# Mutating a minibinder against glycine cleavage system H protein

The target is the glycine cleavage system H protein from Bifidobacteriaceae.

Target sequence: MDSNEIGFDTGSATDGGVDPFGSPSADSGARAGRTGIRTGKSGNTADSIDMPEELSYSEDHVWVDTSVSPAVLGITAYAADKMGSLVYIDFPAEGDHVRAGDEALEVESAKAISPVPVPVDGTVRYINNAADEDPEIVNNDPYGEGWLIKIELDDDEPELLDSEQYAKIVKKQ

Starting binder: SNYYSKKEKKEIEKYKKRLSNLEKLLKKEGGPTKKERKEYVDFYIKLLMSMPYDYRKDREELIAYLKKIAQ

The predicted pose of the binder on its target:
Amino acid sequence: MDSNEIGFDTGSATDGGVDPFGSPSADSGARAGRTGIRTGKSGNTADSIDMPEELSYSEDHVWVDTSVSPAVLGITAYAADKMGSLVYIDFPAEGDHVRAGDEALEVESAKAISPVPVPVDGTVRYINNAADEDPEIVNNDPYGEGWLIKIELDDDEPELLDSEQYAKIVKKQ
Amino acid sequence: SNYYSKKEKKEIEKYKKRLSNLEKLLKKEGGPTKKERKEYVDFYIKLLMSMPYDYRKDREELIAYLKKIAQ
């Protein structure tokens, strides 16, 4: 089927000149250990974006909580804001094995469809059925009820950013 | 229509879920502007038109529903 209308892949909101997530940087600055940007710091535009210090991040605006097993993964508040209200989430199957860089999920708003590259190797154990039923939970509570999947990590260590490194990526937007 | 495969029924349900969620967005207080509503409708018409020809009756029903909820 060769439809000239590959509609949602060329969706009106994600066209060539504008990336809804901005231009991610490959800067891998080594410093970690920043704390508390989510508390009391509402004076600066970029600093007002919630980036919990206890989470790990990717340049593709994915957060991962590696302090629990299975690890919990979702999109950042920044990404959810850039997408607008989500309408659909294309989840992987429970039991799927993923590798870092795999576009295992997609999130879709009424104006854009974006892949969600997972930044870790592992096995998908759970999908968030509440987000499947009501995708706007991701916009409303991206780090809490708005998680996307839970992954049992492989034994290798993932290459992830801390909140301070991720904040630098968002500030370059 | 009652003889769709399990896979075909699942595919049609994905489109229905999208439209159900869009309806929730359109009904919210402080919801999308007239311009945004038109953009959303145009986006989803394109998505529905990508459905295989075998689903043309379901596609026609879904498009009609989309236009109704967008009014």
């Amino acid at each position: 089927m060769d439809s000239n209308e590959i509609g949602f892949d060329t969706g009106s909101a994600t066209d060539g000149g504008v990336d809804p997530f901005g231009s991610p940087s490959a800067d891998s600055g080594a410093r970690a250990g920043r704390t508390g940007i989510r508390t009391g710091k509402s004076g600066n535009t970029a600093d007002s974006i919630d980036m919990p210090e206890e989470l790990s991040y990717s340049e593709d605006h994915v957060w991962v909580d590696t302090s629990v097993s299975p690890a919990v993964l979702g999109i950042t508040a920044y990404a959810a804001d850039k997408m607008g209200s989500l309408v659909y989430i294309d989840f992987p199957a429970e039991g799927d094995h993923v590798r870092a860089g795999d576009e295992a999920l997609e999130v879709e708003s009424a104006k854009a469809i974006s892949p969600v590259p997972v930044p870790v190797d592992g096995t998908v154990r759970y999908i968030n059925n509440a987000a499947d039923e009501d995708p706007e939970i991701v916009n409303n509570d991206p780090y809490g009820e708005g998680w996307l999947i839970k992954i049992e990590l492989d034994d290798d260590e993932p290459e992830l950013l801390d909140s301070e490194q991720y904040a630098k990526i968002v500030k370059k937007q | 229509s009652n003889y769709y495969s399990k896979k075909e029924k699942k595919e049609i349900e994905k489109y229905k879920k999208r439209l159900s969620n869009l309806e929730k967005l359109l009904k919210k207080e402080g919801g999308p502007t007239k311009k945004e509503r038109k953009e959303y409708v145009d986006f989803y018409i394109k998505l529905l038109m990508s459905m295989p020809y075998d689903y043309r009756k379901d596609r026609e029903e879904l498009i009609a529903y989309l236009k109704k909820i967008a009014q």

All structures and binding effects here are computed rather than measured.

## p.Leu25Tyr + p.Gly30Glu + p.Phe43Tyr

With p.Leu25Tyr + p.Gly30Glu + p.Phe43Tyr in place, predicted binding falls below that of the starting design, which we keep. Originally, binder Leu25 in helix 1 rests against target Ser85, and Phe43 in helix 2 covers target Ala110, Lys111 and Ile113. Binder Gly30, in a loop, has no lasting contact. The mutant cannot be placed reliably, so its contacts offer no explanation.

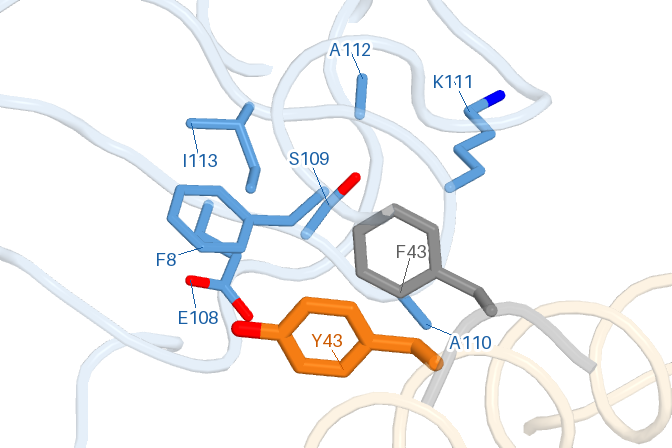
p.Phe43Tyr laid onto the earlier pose, with the old side chain gray, the new one orange, and target residues including Ala110, Lys111 and Ile113 blue. In every panel, a dashed line is a polar contact in that particular model; the text follows the consensus of the predictions, so the two can differ.

## p.Tyr65Lys + p.Leu66Ala

The pair p.Tyr65Lys + p.Leu66Ala is predicted to benefit binding greatly, giving the best design so far. Neither helix 3 position steadily touches the target, before or after, so the effect is probably indirect. The binder shifts: its Tyr40 reaches target Lys111 and its Leu47 meets target Ile113, while its Tyr44 leaves target Ala110 and loses a hydrogen bond to target Glu108.

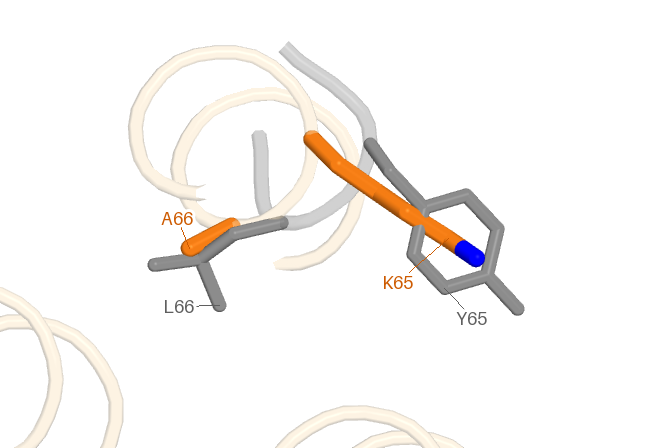
p.Tyr65Lys + p.Leu66Ala, with no target residue near enough to draw.

## p.Leu25Tyr + p.Val41Lys + p.Phe43Tyr

With p.Leu25Tyr + p.Val41Lys + p.Phe43Tyr, the modelled complex seems much more loosely bound. Binder Tyr25 still meets target Ser85, and binder Lys41 in helix 2 stays off the interface. The new hydroxyl at position 43 hydrogen-bonds to target Glu108, but the pose shifts and packing against target Lys111 and Ile113 is lost. An added hydrogen bond evidently guarantees nothing.

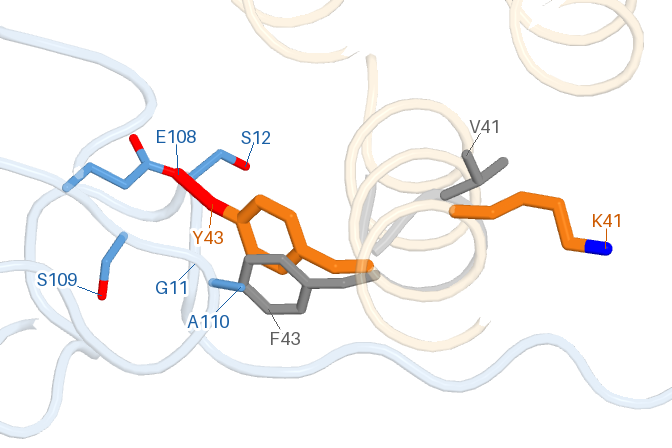
p.Phe43Tyr + p.Val41Lys with target Glu108, Ser109 and Ala110, the old binder superposed on the new pose.

## p.Leu25Tyr + p.Phe43Tyr

Carrying p.Leu25Tyr + p.Phe43Tyr, the binder is severely impaired in predicted binding relative to the best design so far. No trustworthy placement shows what becomes of the contacts around target Ser85 and Ala110. The loss does not require p.Val41Lys, but the two tyrosines cannot be judged separately.

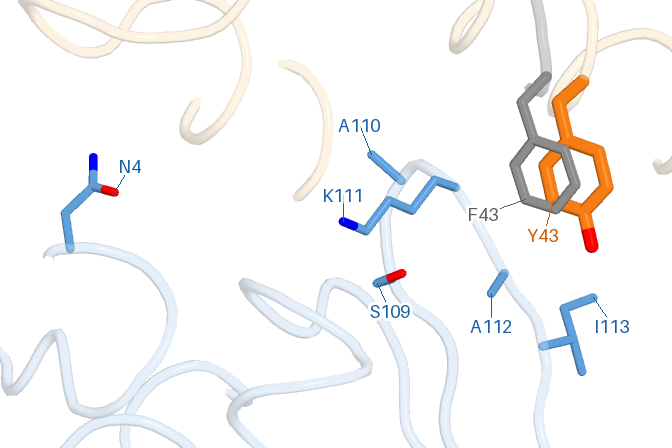
p.Phe43Tyr with target Ala110, Lys111, Ala112 and Ile113.

## p.Asn21Gly + p.Lys46Phe

With p.Asn21Gly + p.Lys46Phe, affinity is expected to decrease sharply. Binder Asn21 in helix 1 lies against target Val87 and hydrogen-bonds to its backbone. Glycine only grazes it, and binder Leu25 also leaves target Ser85. Binder Phe46 in helix 2 finds no partner. I suspect the missing amide, perhaps compounded by glycine loosening the helix, though neither mutation is tested alone.

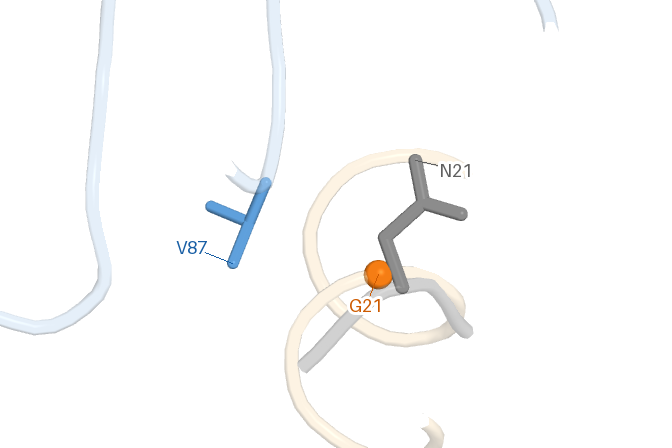
p.Asn21Gly with target Val87, the old binder superposed on the new pose.

## p.Lys14Ala + p.Phe43Arg

The p.Lys14Ala + p.Phe43Arg mutant is predicted to bind about as well as the best design so far, and is not kept. Binder Ala14 in helix 1 still touches target Tyr88 but lacks lysine's salt bridge to target Asp90. Binder Arg43 merely brushes target Ala110 and Ile113. The shifted pose sheds other contacts too, but may compensate by bringing binder Leu22, Leu25 and Pro32 against target Val87, Glu136 and Ala110, respectively.

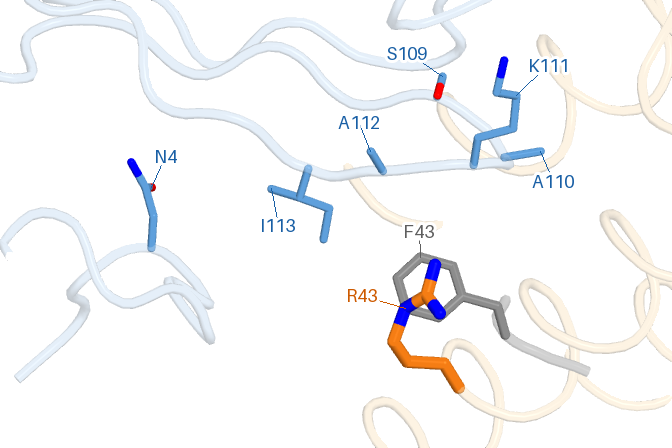
p.Phe43Arg with target Ala110, Lys111 and Ile113.

## p.Tyr40Arg + p.Phe43Trp

With p.Tyr40Arg + p.Phe43Trp in place, computed binding falls steeply. Both original helix 2 rings lean on target Ala110 and Lys111. Arginine might repel that lysine and tryptophan might be too bulky, but without a dependable pose these remain guesses.

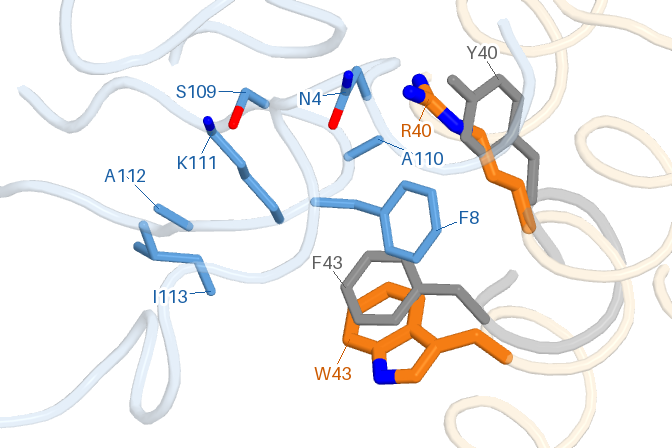
p.Phe43Trp + p.Tyr40Arg with target Phe8, Ala110, Lys111 and Ile113.

## p.Gly30Glu + p.Val41Lys + p.Phe43Tyr

The combination p.Gly30Glu + p.Val41Lys + p.Phe43Tyr is predicted to benefit binding and is carried forward. Binder Glu30 and Lys41 make no stable contact, while Tyr43 hydrogen-bonds to target Glu108 and lies against target Ala110. Binder Tyr40 and Leu47 lose their hold on target Lys111 and Ile113, but binder Asn21, Leu22 and Leu25 gain target Pro135, Val87 and Glu136, respectively.

Every earlier Tyr43 mutant also carried p.Leu25Tyr, which now looks like the probable liability, although the closest comparison also differs at position 30.

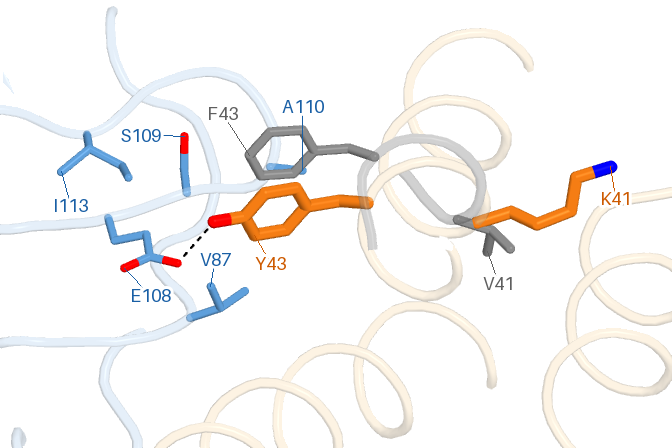
p.Phe43Tyr + p.Val41Lys with target Val87, Glu108 and Ala110, the old binder superposed on the new pose.

## p.Glu29Asp + p.Glu39Gln

With p.Glu29Asp + p.Glu39Gln, the modelled complex seems about as tightly bound, and neither mutation is kept. Binder loop position 29 stays out of contact. In helix 2, position 39 trades target Lys111 for neighbouring Ala110, suggesting that its negative charge is dispensable.

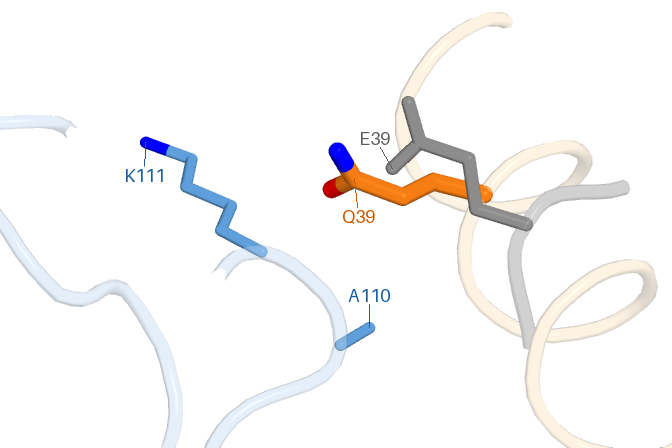
p.Glu39Gln with target Ala110 and Lys111, the old binder superposed on the new pose.

## p.Met49Glu + p.Leu62Met

Carrying p.Met49Glu + p.Leu62Met, the binder improves in predicted binding and becomes the best design so far. Position 49 in helix 2 remains off the interface. In helix 3, Met62 reaches target Phe8, where leucine had no steady partner. Flexible, nonpolar methionine suits an aromatic ring, but the pose is different and either mutation could be responsible.

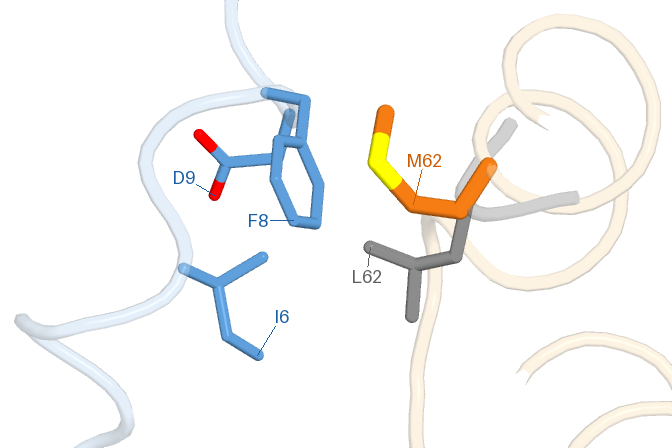
p.Leu62Met with target Ile6, Phe8 and Asp9, the old binder superposed on the new pose.

## p.Ser20Arg + p.Ala66Leu

With p.Ser20Arg + p.Ala66Leu, affinity is expected to decrease. Binder Ala66 by now sits against target Phe21, and the restored leucine loses that contact in a different pose. Position 20 in helix 1 has no partner either way. A small side chain at 66 may let the target's ring approach more closely.

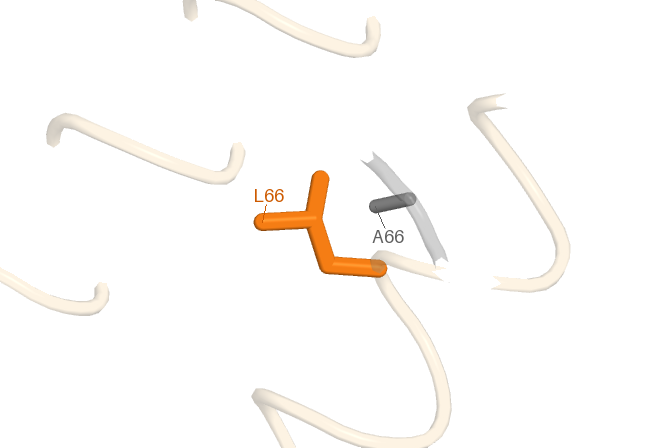
p.Ala66Leu, the old binder superposed on the new pose, with no target residue near enough to draw.

## p.Lys28Ser + p.Arg37Ile

The p.Lys28Ser + p.Arg37Ile mutant is predicted to be a weaker binder than the best design so far. The binder's loop residue Lys28 forms a salt bridge with target Glu136, which short, neutral serine cannot replace. In the altered pose, Ile37 in helix 2 only skims target Ala110, probably too little to compensate.

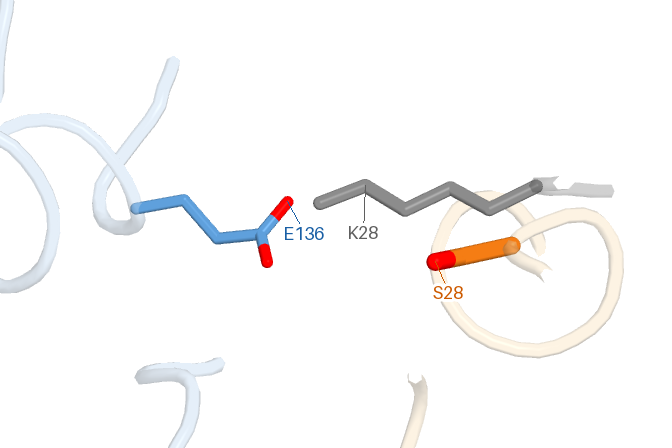
p.Lys28Ser with target Glu136.

## p.Leu25Glu + p.Asp58Asn

With p.Leu25Glu + p.Asp58Asn in place, predicted binding falls sharply. Binder Leu25 fits against target Ser85 and Glu136. Glutamate keeps the serine contact but puts a negative charge beside target Glu136, making repulsion the likely cause. Binder loop position 58 remains uninvolved, and the shift that brings binder Tyr40 onto target Ala110 does not make up the loss.

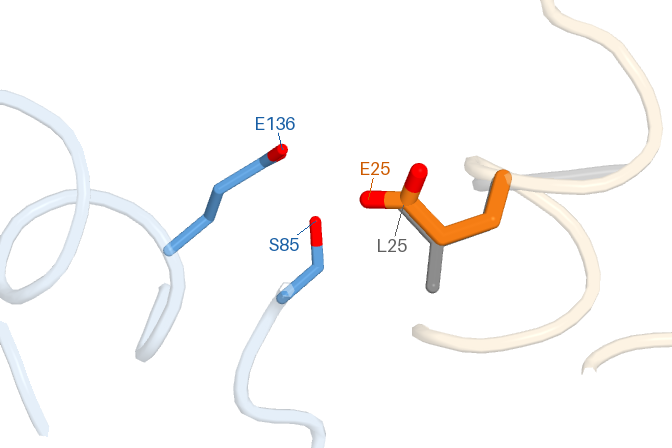
p.Leu25Glu with target Ser85 and Glu136, the old binder superposed on the new pose.

## p.Leu26Ile + p.Arg37Glu

The pair p.Leu26Ile + p.Arg37Glu is predicted to be detrimental to binding. Binder Leu26 in helix 1 touches target Phe21, whereas isoleucine, in a different pose, does not. Position 37 has no partner before or after. Isoleucine branches closer to the backbone, so shape may matter here as well as hydrophobicity.

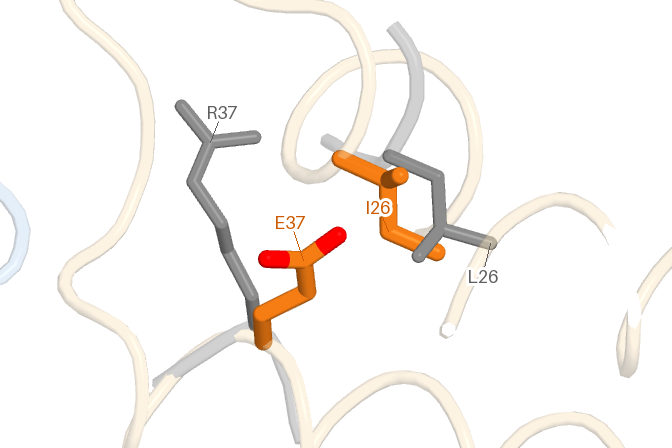
p.Leu26Ile + p.Arg37Glu, the old binder superposed on the new pose, with no target residue near enough to draw.

## p.Glu23Tyr + p.Arg37Lys + p.Arg56Leu

With p.Glu23Tyr + p.Arg37Lys + p.Arg56Leu, the modelled complex seems more loosely bound. Binder Glu23 in helix 1 lies along target Ile6 and Phe8. Tyrosine holds neither, and binder Asn21 slips off target Pro135. Binder positions 37 and 56 stay out of contact, which points tentatively to position 23.

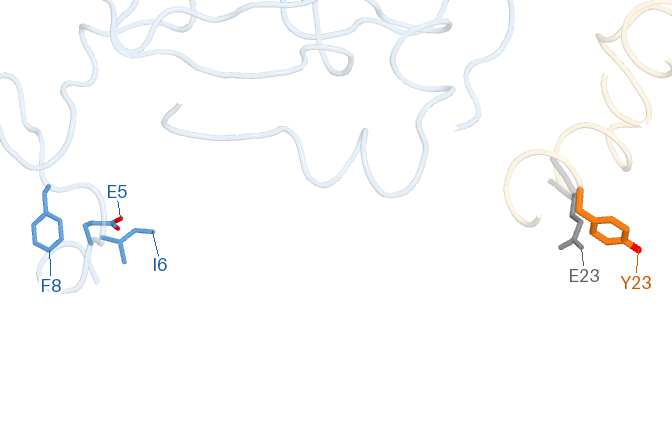
p.Glu23Tyr with target Glu5, Ile6 and Phe8.

## p.Leu25Phe + p.Tyr44Phe

With p.Leu25Phe + p.Tyr44Phe, affinity is expected to decrease. The pose changes, with binder Phe25 keeping target Ser85 but losing target Glu136. In helix 2, Phe44 lacks tyrosine's contacts with target Phe8 and Phe21. Either the added bulk at 25 or the missing hydroxyl at 44 could be responsible.

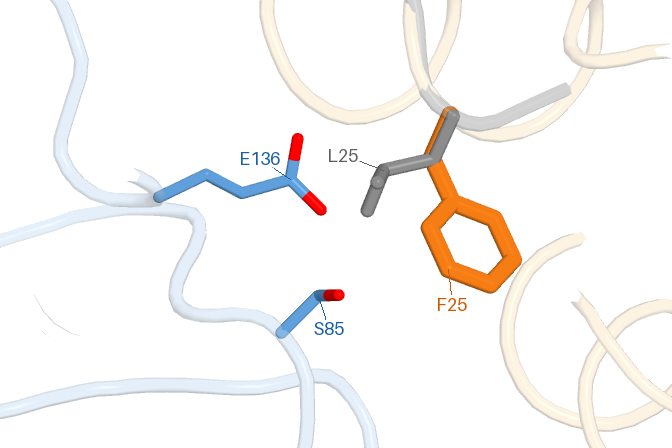
p.Leu25Phe with target Ser85 and Glu136, the old binder superposed on the new pose.

## The resulting design and what the target wants

The overall best design carries p.Gly30Glu + p.Val41Lys + p.Phe43Tyr + p.Met49Glu + p.Leu62Met + p.Tyr65Lys + p.Leu66Ala. It is predicted to bind far better than the starting design, with a confidently modelled interface.

Final binder: SNYYSKKEKKEIEKYKKRLSNLEKLLKKEEGPTKKERKEYKDYYIKLLESMPYDYRKDREEMIAKAKKIAQ

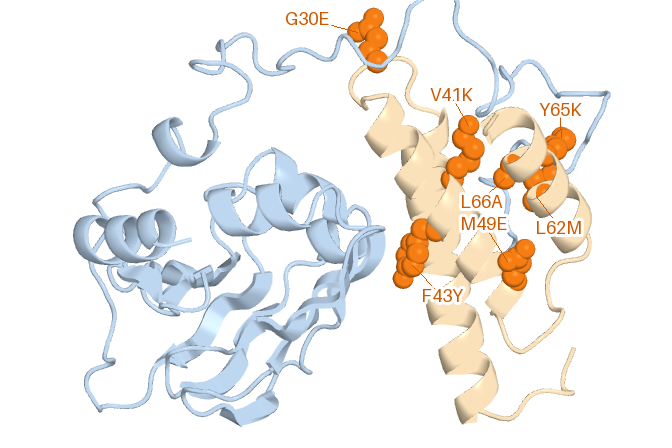
The whole final complex, with the target pale blue, the binder pale orange and the mutated side chains as orange spheres.

The predictions favor preserving helix 1. Binder Lys14, Lys17 and Arg18 lay long side chains against target Tyr88, while binder Lys17, Arg18 and the loop's Lys28 pair with target Asp132, Glu108 and Glu136, respectively. Position 21 appears to want an amide for the backbone of target Val87, and position 25 a leucine against target Ser85 and Glu136. In helix 2, Tyr43 suits target Glu108 when binder Leu25 is retained.

They also favor nonpolar contact with target Phe8 and Phe21, supplied by binder Leu26, Tyr44, Met62, Ile69 and a small Ala66. They argue against acidic or aromatic residues at 25, glycine at 21, bulk at 66 and losing the positive charge at 28. Because every mutant combines mutations and many change the pose, these preferences remain inferences.